Editing a nanobody against a Staphylococcus transcription regulator

The target is a transcription regulator from Staphylococcus, possibly just one domain of it. The site spans strands and loops, mixing hydrophobic side chains with lysines and glutamates.

Target sequence: MCKAEINGIMNEYNVYQSKVIVAESYLIDHNKVEIGKIYKLNDGSEQFFKVERLKGVFAWGFRINSAEPEEGLPLALLKI

Starting nanobody: QVQLVESGGGLVQAGDSLRLSCAASGRTSSNASTGWFRQALGKEREFVAVIDLSNDDTYYTDSVKGRFTISRDNAKNTVYLQMNSLKPEDTAVYYCARKVFYRDPYTGDHKSDTYWGQGTQVTVSS

Computed backbone of the complex, before any changes:
């Protein structure tokens, strides 16, 4: 495969994985996610995330490993 | 508002143990985490371990699980990193950091501030 074909395949793969994670988040019971707790992320990043609030299928909070502002992550990204 | 001082670093042989201390002064807050990060020569700073000061839950990067233990002594306002079975790959400057979580009193926004220590060198010879 040429570089353009490889990049196209990888982009399509990344979009599919994002849709799967969001779709999986609809299956997560909000009661299983505790506000104020720190969770490991299910994306291989070795990052941890403190949940401050829940909105729809997203947990809003802060990454422990970086100085990023508050962000929303799909619930399925959290290792419950 | 918060000052952190690390101690306990040094030169040891592979397989040895060390205990790092992170003494904090200034305001205390239970809505905070304190953790350890390390930076080896020529590499970016990486996460090692964190303790949630509200409930004492602990979390570790995979490469140190089972070897390192983070703990605290609340009376001394000190967080510890017990490092066992040290490897040459653990050689780095170790920094403690405290992240304090709060609400902006004017906007109500969720915010955090991070405070860093000066670092302590750990060198593990083979």
């Amino acid at each position: 495969m040429c570089k353009a074909e490889i990049n196209g395949i990888m982009n399509e793969y990344n979009v599919y994985q994002s849709k799967v994670i969001v779709a999986e988040s609809y299956l997560i019971d909000h009661n299983k996610v505790e506000i104020g707790k720190i969770y490991k992320l299910n994306d291989g990043s070795e990052q941890f995330f403190k949940v401050e609030r829940l909105k729809g299928v997203f947990a809003w909070g802060f990454r422990i490993n970086s100085a990023e502002p508050e962000e929303g992550l799909p619930l399925a990204l959290l290792k419950i | 508002q918060v000052q952190l001082v690390e101690s306990g670093g040094g030169l040891v042989q592979a397989g040895d143990s060390l205990r790092l201390s992170c003494a904090a002064s200034g305001r205390t807050s239970s809505n905070a985490s304190t953790g350890w990060f390390r930076q080896a020569l020529g590499k970016e700073r990486e996460f090692v371990a964190v303790i949630d000061l509200s409930n004492d839950d602990t979390y570790y990067t995979d490469s140190v699980k089972g070897r390192f233990t983070i703990s605290r002594d609340n009376a001394k306002n000190t967080v510890y990193l017990q490092m066992n079975s040290l490897k040459p790959e653990d050689t780095a400057v170790y920094y403690c950091a405290r992240k304090v979580f709060y609400r902006d009193p004017y906007t109500g926004d969720h915010k955090s501030d991070t405070y860093w220590g000066q670092g302590t060198q750990v060198t593990v010879s083979s």

All structures and binding outcomes here are computed predictions, not measurements. Residues are numbered sequentially along each chain, not by an antibody scheme.

Initially, the binder's CDR2 meets target Ile38, Phe48 and Ile64, its CDR3 covers target Phe62, and its framework reaches target Lys40, Glu46 and Asn65. Each variant is made from and compared with the template, the best design so far.

1. Q: What does N31S+F101V do to the interaction? A: It is predicted to loosen it. In the template, Asn31 in CDR1 grazes target Lys50, while Phe101 in CDR3 rests against target Lys50 and Phe62. The variant cannot be placed reliably. Losing the ring may matter, but this pair cannot separate the edits.

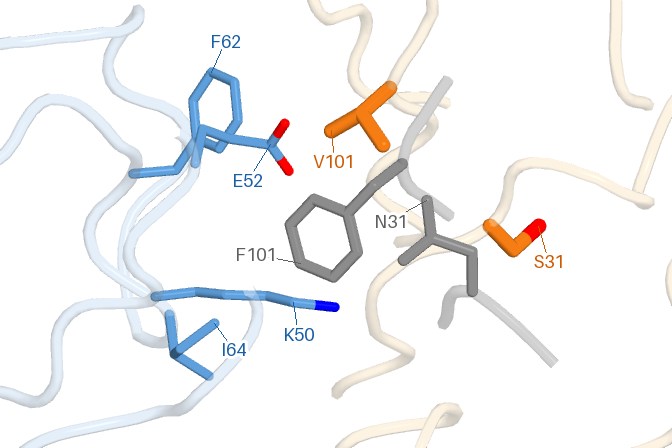
N31S+F101V near target Lys50 and Phe62, with old side chains gray, new ones orange and target residues blue. These views use one predicted model apiece and draw its polar contacts as dashes; the text goes by what most predictions agree on, which may be fewer bonds.

2. Q: Does S33V weaken or strengthen the binder's grip? A: It strengthens the predicted grip and joins the template. In CDR1, serine hardly reaches target Ile64, whereas valine packs against it. This hydrophobic match probably outweighs a hydrogen bond lost between binder Tyr59 and the target's Ile38 backbone.

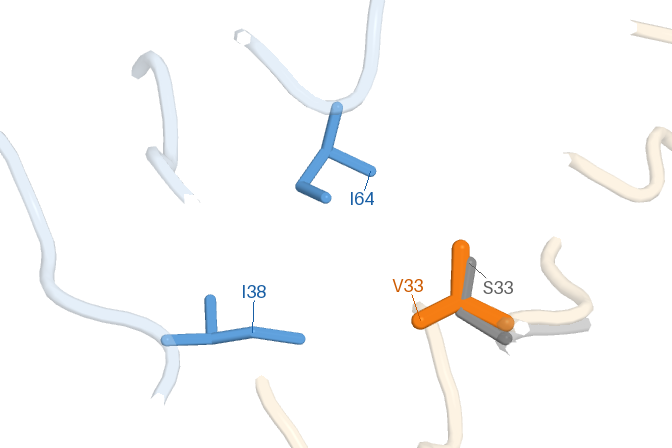
S33V beside target Ile38 and Ile64.

3. Q: Does Y59D+K99R improve binding, or is it a liability? A: It is a major predicted liability. Binder Tyr59 in CDR2 covers target Ile38 and Phe48, while binder Lys99 in CDR3 contacts target Ile64 and hydrogen-bonds to the Ser66 backbone. No dependable complex emerges. Aspartate plausibly suits that greasy patch poorly, though arginine may contribute.

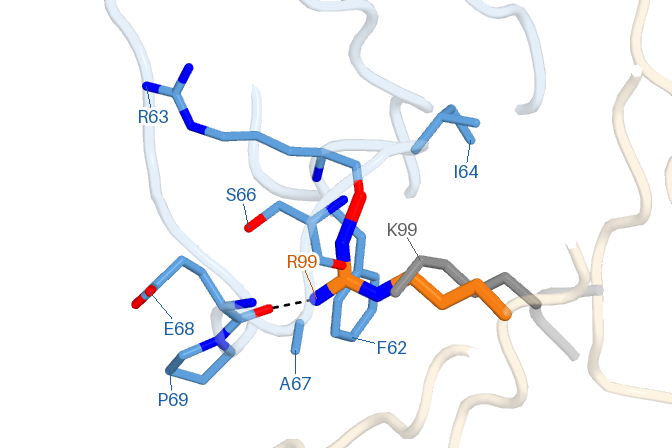
K99R near target Phe62, Ile64 and Ser66.

4. Q: What is the net effect of Y59L? A: A large loss in predicted binding, with no trustworthy placement. Leucine remains hydrophobic, so target Ile38 and Phe48 seem to need something more, perhaps the reach and flat face of tyrosine.

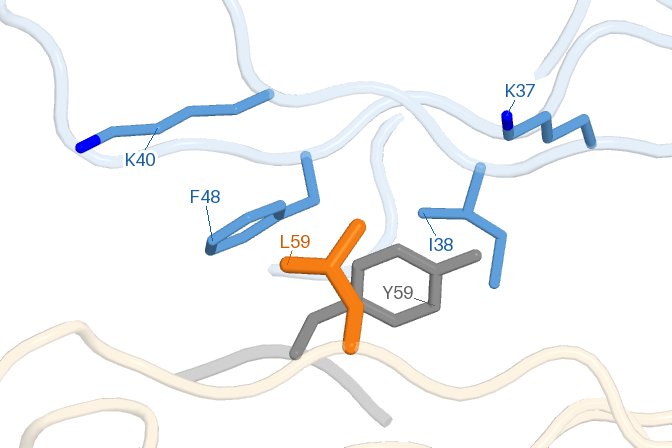
Y59L beside target Ile38 and Phe48.

5. Q: What is the binding verdict on F101Y? A: Unfavorable: weaker predicted binding. Either ring lies against target Lys50 and Phe62, and binder His110 even gains contact with target Arg53. The contacts do not explain the loss, though the added hydroxyl may be costly to bury.

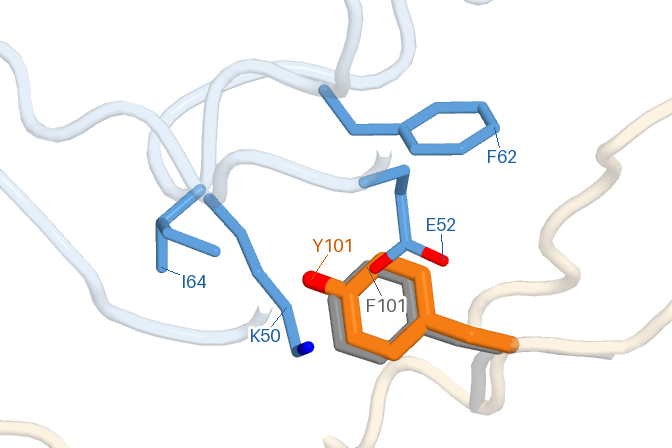
F101Y beside target Lys50 and Phe62.

6. Q: Does S112Y weaken binding? A: No, it strengthens predicted binding and is kept. This CDR3 serine touches only target Phe62. Tyrosine also reaches target Ala67 and Glu68, hydrogen-bonding to their backbones. Binder Lys99 trades packing on target Ile64 for bonds to the Arg63 and Ile64 backbones. Fuller coverage of Phe62 may help, so the new bonds need not be the cause.

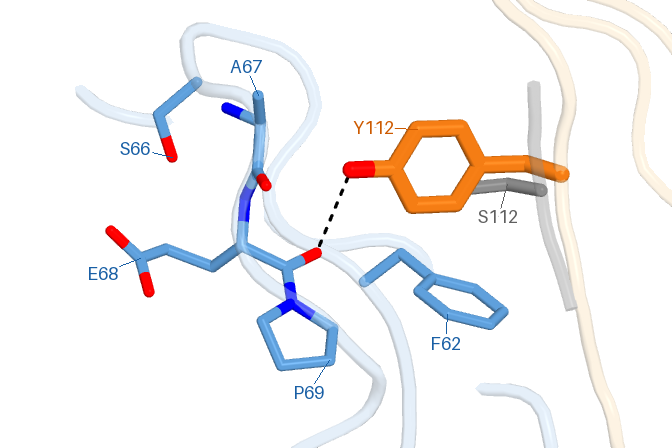
S112Y beside target Phe62, Ala67 and Glu68.

7. Q: What does D52N do to the interaction? A: It loosens the modelled interaction. This CDR2 position still contacts target Ile38 and gains a hydrogen bond to the Gly36 backbone, while binder Asn31 gains one to target Lys50. However, binder Thr61 loses its bond to target Glu46, and binder His110 leaves target Glu52. Aspartate's charge may be useful near Lys50.

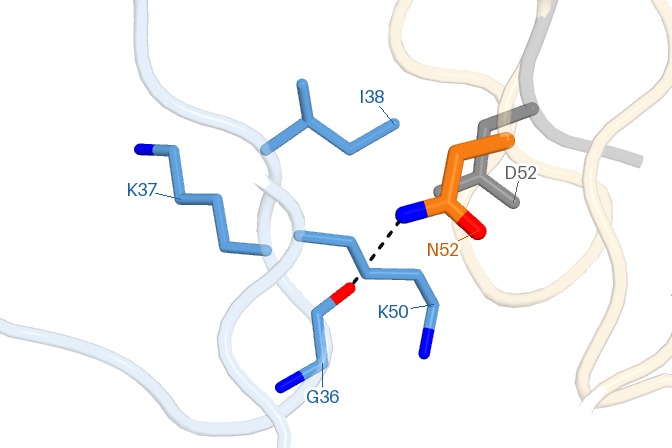
D52N near target Gly36, Ile38 and Lys50.

8. Q: Does V50T+H110N weaken or strengthen the grip? A: It strengthens the computed grip, and both edits enter the template. Threonine in CDR2 preserves valine's contact with target Ile64. In CDR3, asparagine gives up histidine's contact with target Glu52, stays against target Phe62 and Glu70, and hydrogen-bonds to the latter. That bond could explain the gain, but neither edit is tested alone.

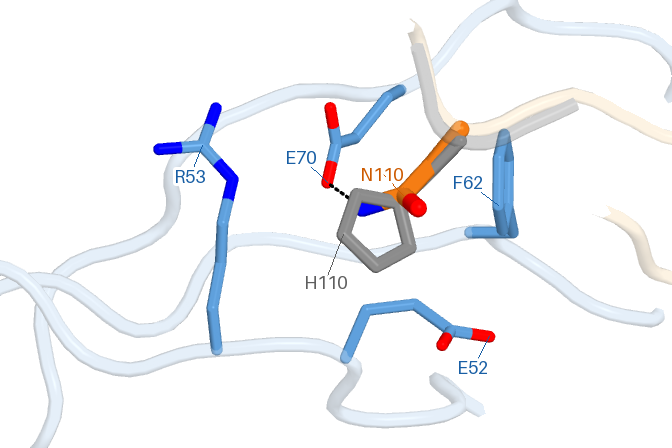
H110N near target Glu52, Phe62 and Glu70.

9. Q: Is Y59P+Y112I an improvement or a liability? A: A severe predicted liability. Proline still touches target Ile38 and Phe48, while isoleucine keeps target Phe62 but loses Ala67 and Glu68. Among other shifts, binder Asp52 gains a salt bridge to target Lys50, while binder Thr50 and Thr61 lose their links to target Ile64 and Glu46. Proline may distort the binder's strand, though the blame cannot be divided.

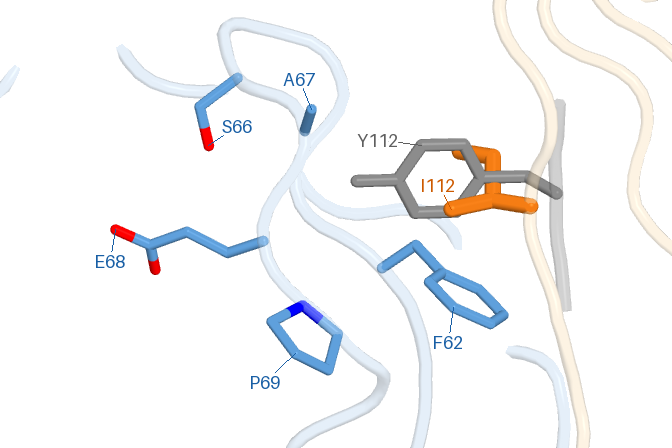
Y112I beside target Phe62, Ala67 and Glu68.

10. Q: What is the net effect of Y59L on the updated template? A: Again a large predicted loss, without a credible bound arrangement. The intervening edits apparently cannot compensate for removing the ring from target Ile38 and Phe48.

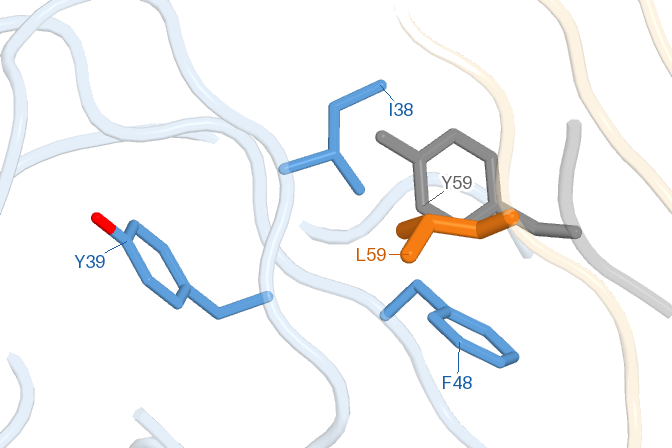
Y59L near target Ile38, Tyr39 and Phe48.

11. Q: What is the verdict on D57P+Y59P? A: Unfavorable: far weaker predicted binding. Binder Asp57 only brushes target Lys37, but binder Tyr59 covers target Ile38 and Phe48. The variant's position is uncertain. Besides removing the ring, the prolines restrict the backbone and may reshape CDR2.

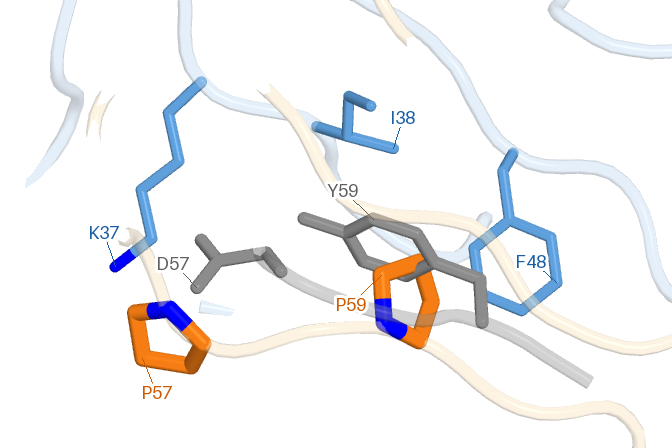
D57P+Y59P near target Lys37, Ile38 and Phe48.

12. Q: Does F101V alone weaken binding? A: Yes, predicted binding falls sharply, and no convincing complex forms. Valine is probably too short to span target Lys50 and Phe62 as phenylalanine does.

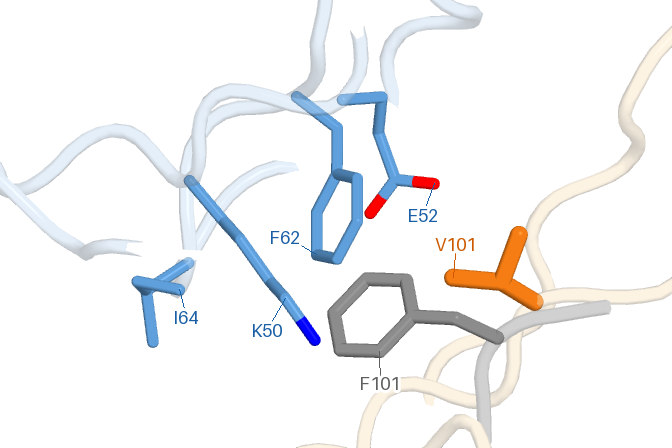
F101V near target Lys50, Phe62 and Ile64.

13. Q: What does N31Y do to the interaction? A: It greatly loosens the predicted interaction, leaving the placement unresolved. Losing asparagine's faint contact with target Lys50 hardly explains this. A bulky ring might crowd the interface or disturb CDR1.

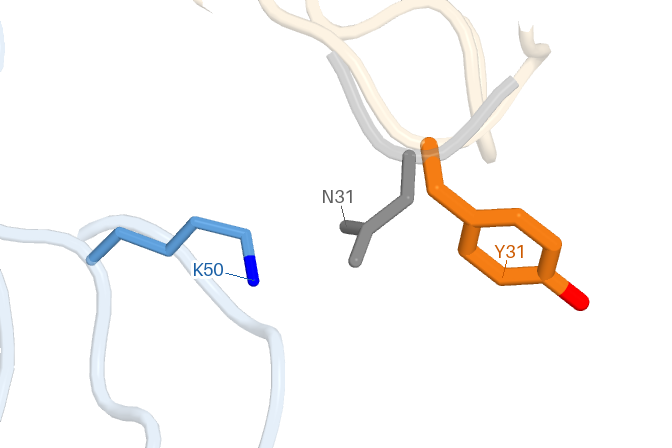
N31Y, overlaid on the template's pose, near target Lys50.

14. Q: Does D52Y weaken or strengthen the grip? A: It is expected to weaken it greatly. Aspartate fits against target Ile38, whereas the tyrosine variant has no reliable fit. Both replacements tried here remove the charge, and extra bulk may explain why this one fares worse.

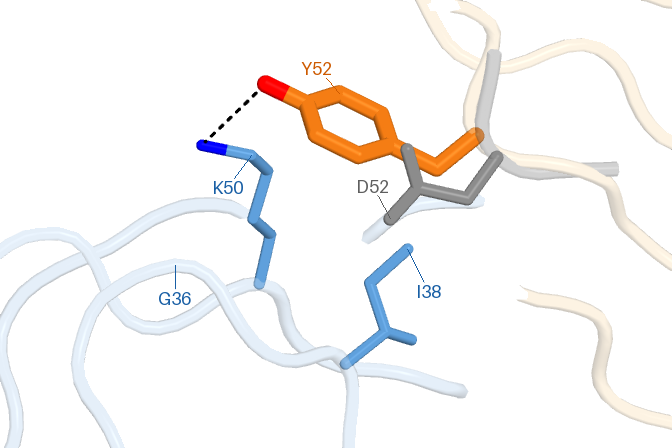
D52Y near target Gly36, Ile38 and Lys50.

15. Q: Does N110D improve binding, or is it a liability? A: It is a serious predicted liability, with no well-defined complex. Asparagine can donate a hydrogen bond to target Glu70. Aspartate has a similar shape but lacks that donor, and probably repels target Glu70 and nearby Glu52.

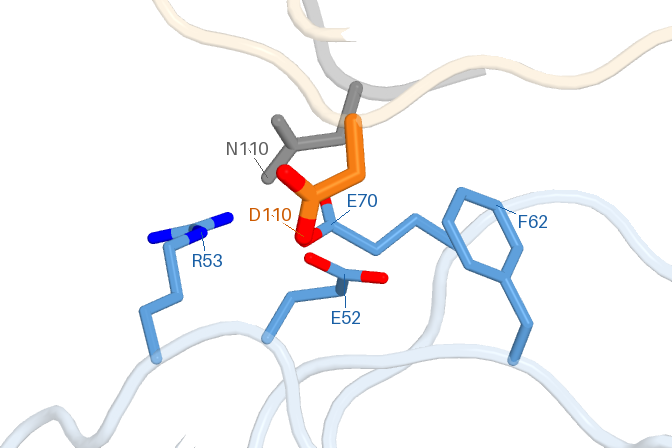
N110D, overlaid on the template's pose, near target Glu52 and Glu70.

16. Q: What is the net effect of Y112V? A: Essentially none is predicted, and the template keeps tyrosine. Valine retains target Phe62 but loses Ala67 and Glu68. Binder Asn31 gains a hydrogen bond to target Lys50, and binder Lys99 swaps its bonds to the target's Arg63 and Ile64 backbones for packing on Ile64. Tyrosine's extra contacts thus appear dispensable, or are offset by these shifts.

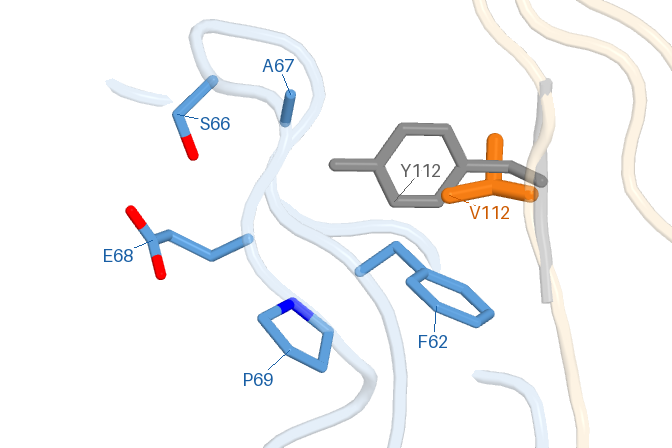
Y112V beside target Phe62, Ala67 and Glu68.

17. Q: What is the verdict on Y59N+Y112R? A: Unfavorable: much weaker computed binding, and no secure placement. One ring is taken from target Ile38 and Phe48, another from target Phe62, Ala67 and Glu68. Earlier variants make losing binder Tyr59 the likelier cause, without clearing arginine.

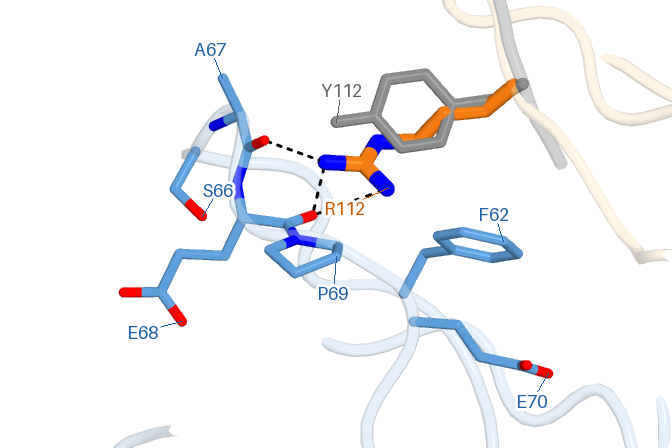
Y112R near target Phe62, Glu68 and Glu70.

18. Q: Does T114D weaken binding? A: No, it strengthens predicted binding and is kept. This CDR3 threonine has no consistent target contact, and aspartate only skims target Ala67. Binder Lys99 regains packing on target Ile64 and loses its bonds to the Arg63 and Ile64 backbones. These contacts leave the gain unexplained, so the effect may be indirect.

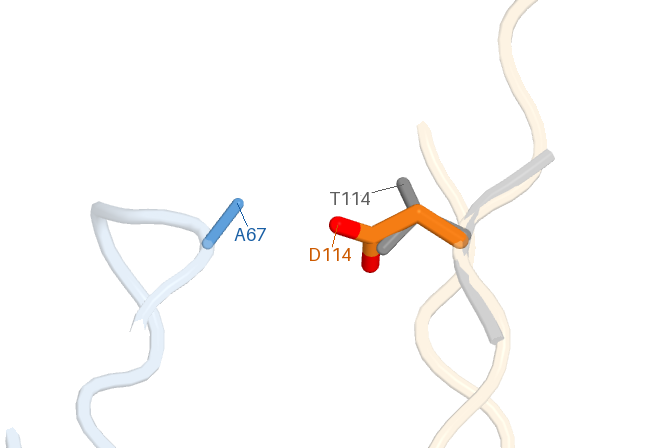
T114D near target Ala67.

The best design carries S33V+V50T+H110N+S112Y+T114D. Its interface is modelled with confidence, and it is predicted to bind far better than the starting nanobody.

Final sequence: QVQLVESGGGLVQAGDSLRLSCAASGRTSSNAVTGWFRQALGKEREFVATIDLSNDDTYYTDSVKGRFTISRDNAKNTVYLQMNSLKPEDTAVYYCARKVFYRDPYTGDNKYDDYWGQGTQVTVSS

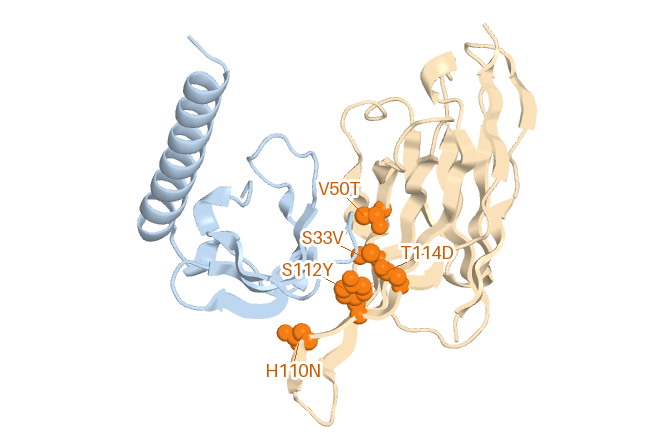
The final complex, with the target pale blue, the binder pale orange and the changed side chains as orange spheres.

Against this target, the predictions favor aromatic rings at two binder positions: Tyr59 over target Ile38 and Phe48, and Phe101 over target Lys50 and Phe62. They also favor a small hydrophobic residue at binder position 33 against target Ile64, aspartate at 52 and 114, and a neutral hydrogen-bond donor at 110 facing target Glu70, adopted together with threonine at 50. At binder position 112, either tyrosine or valine serves against target Phe62. Binder Lys99 and the framework contacts, including binder Asp62's salt bridge to target Lys40, persist but are not tested individually.

In the binder, the predictions argue against replacing Tyr59, shrinking Phe101 or adding a hydroxyl to it, putting bulky rings at 31 or 52, neutralizing Asp52, and placing a negative charge at 110.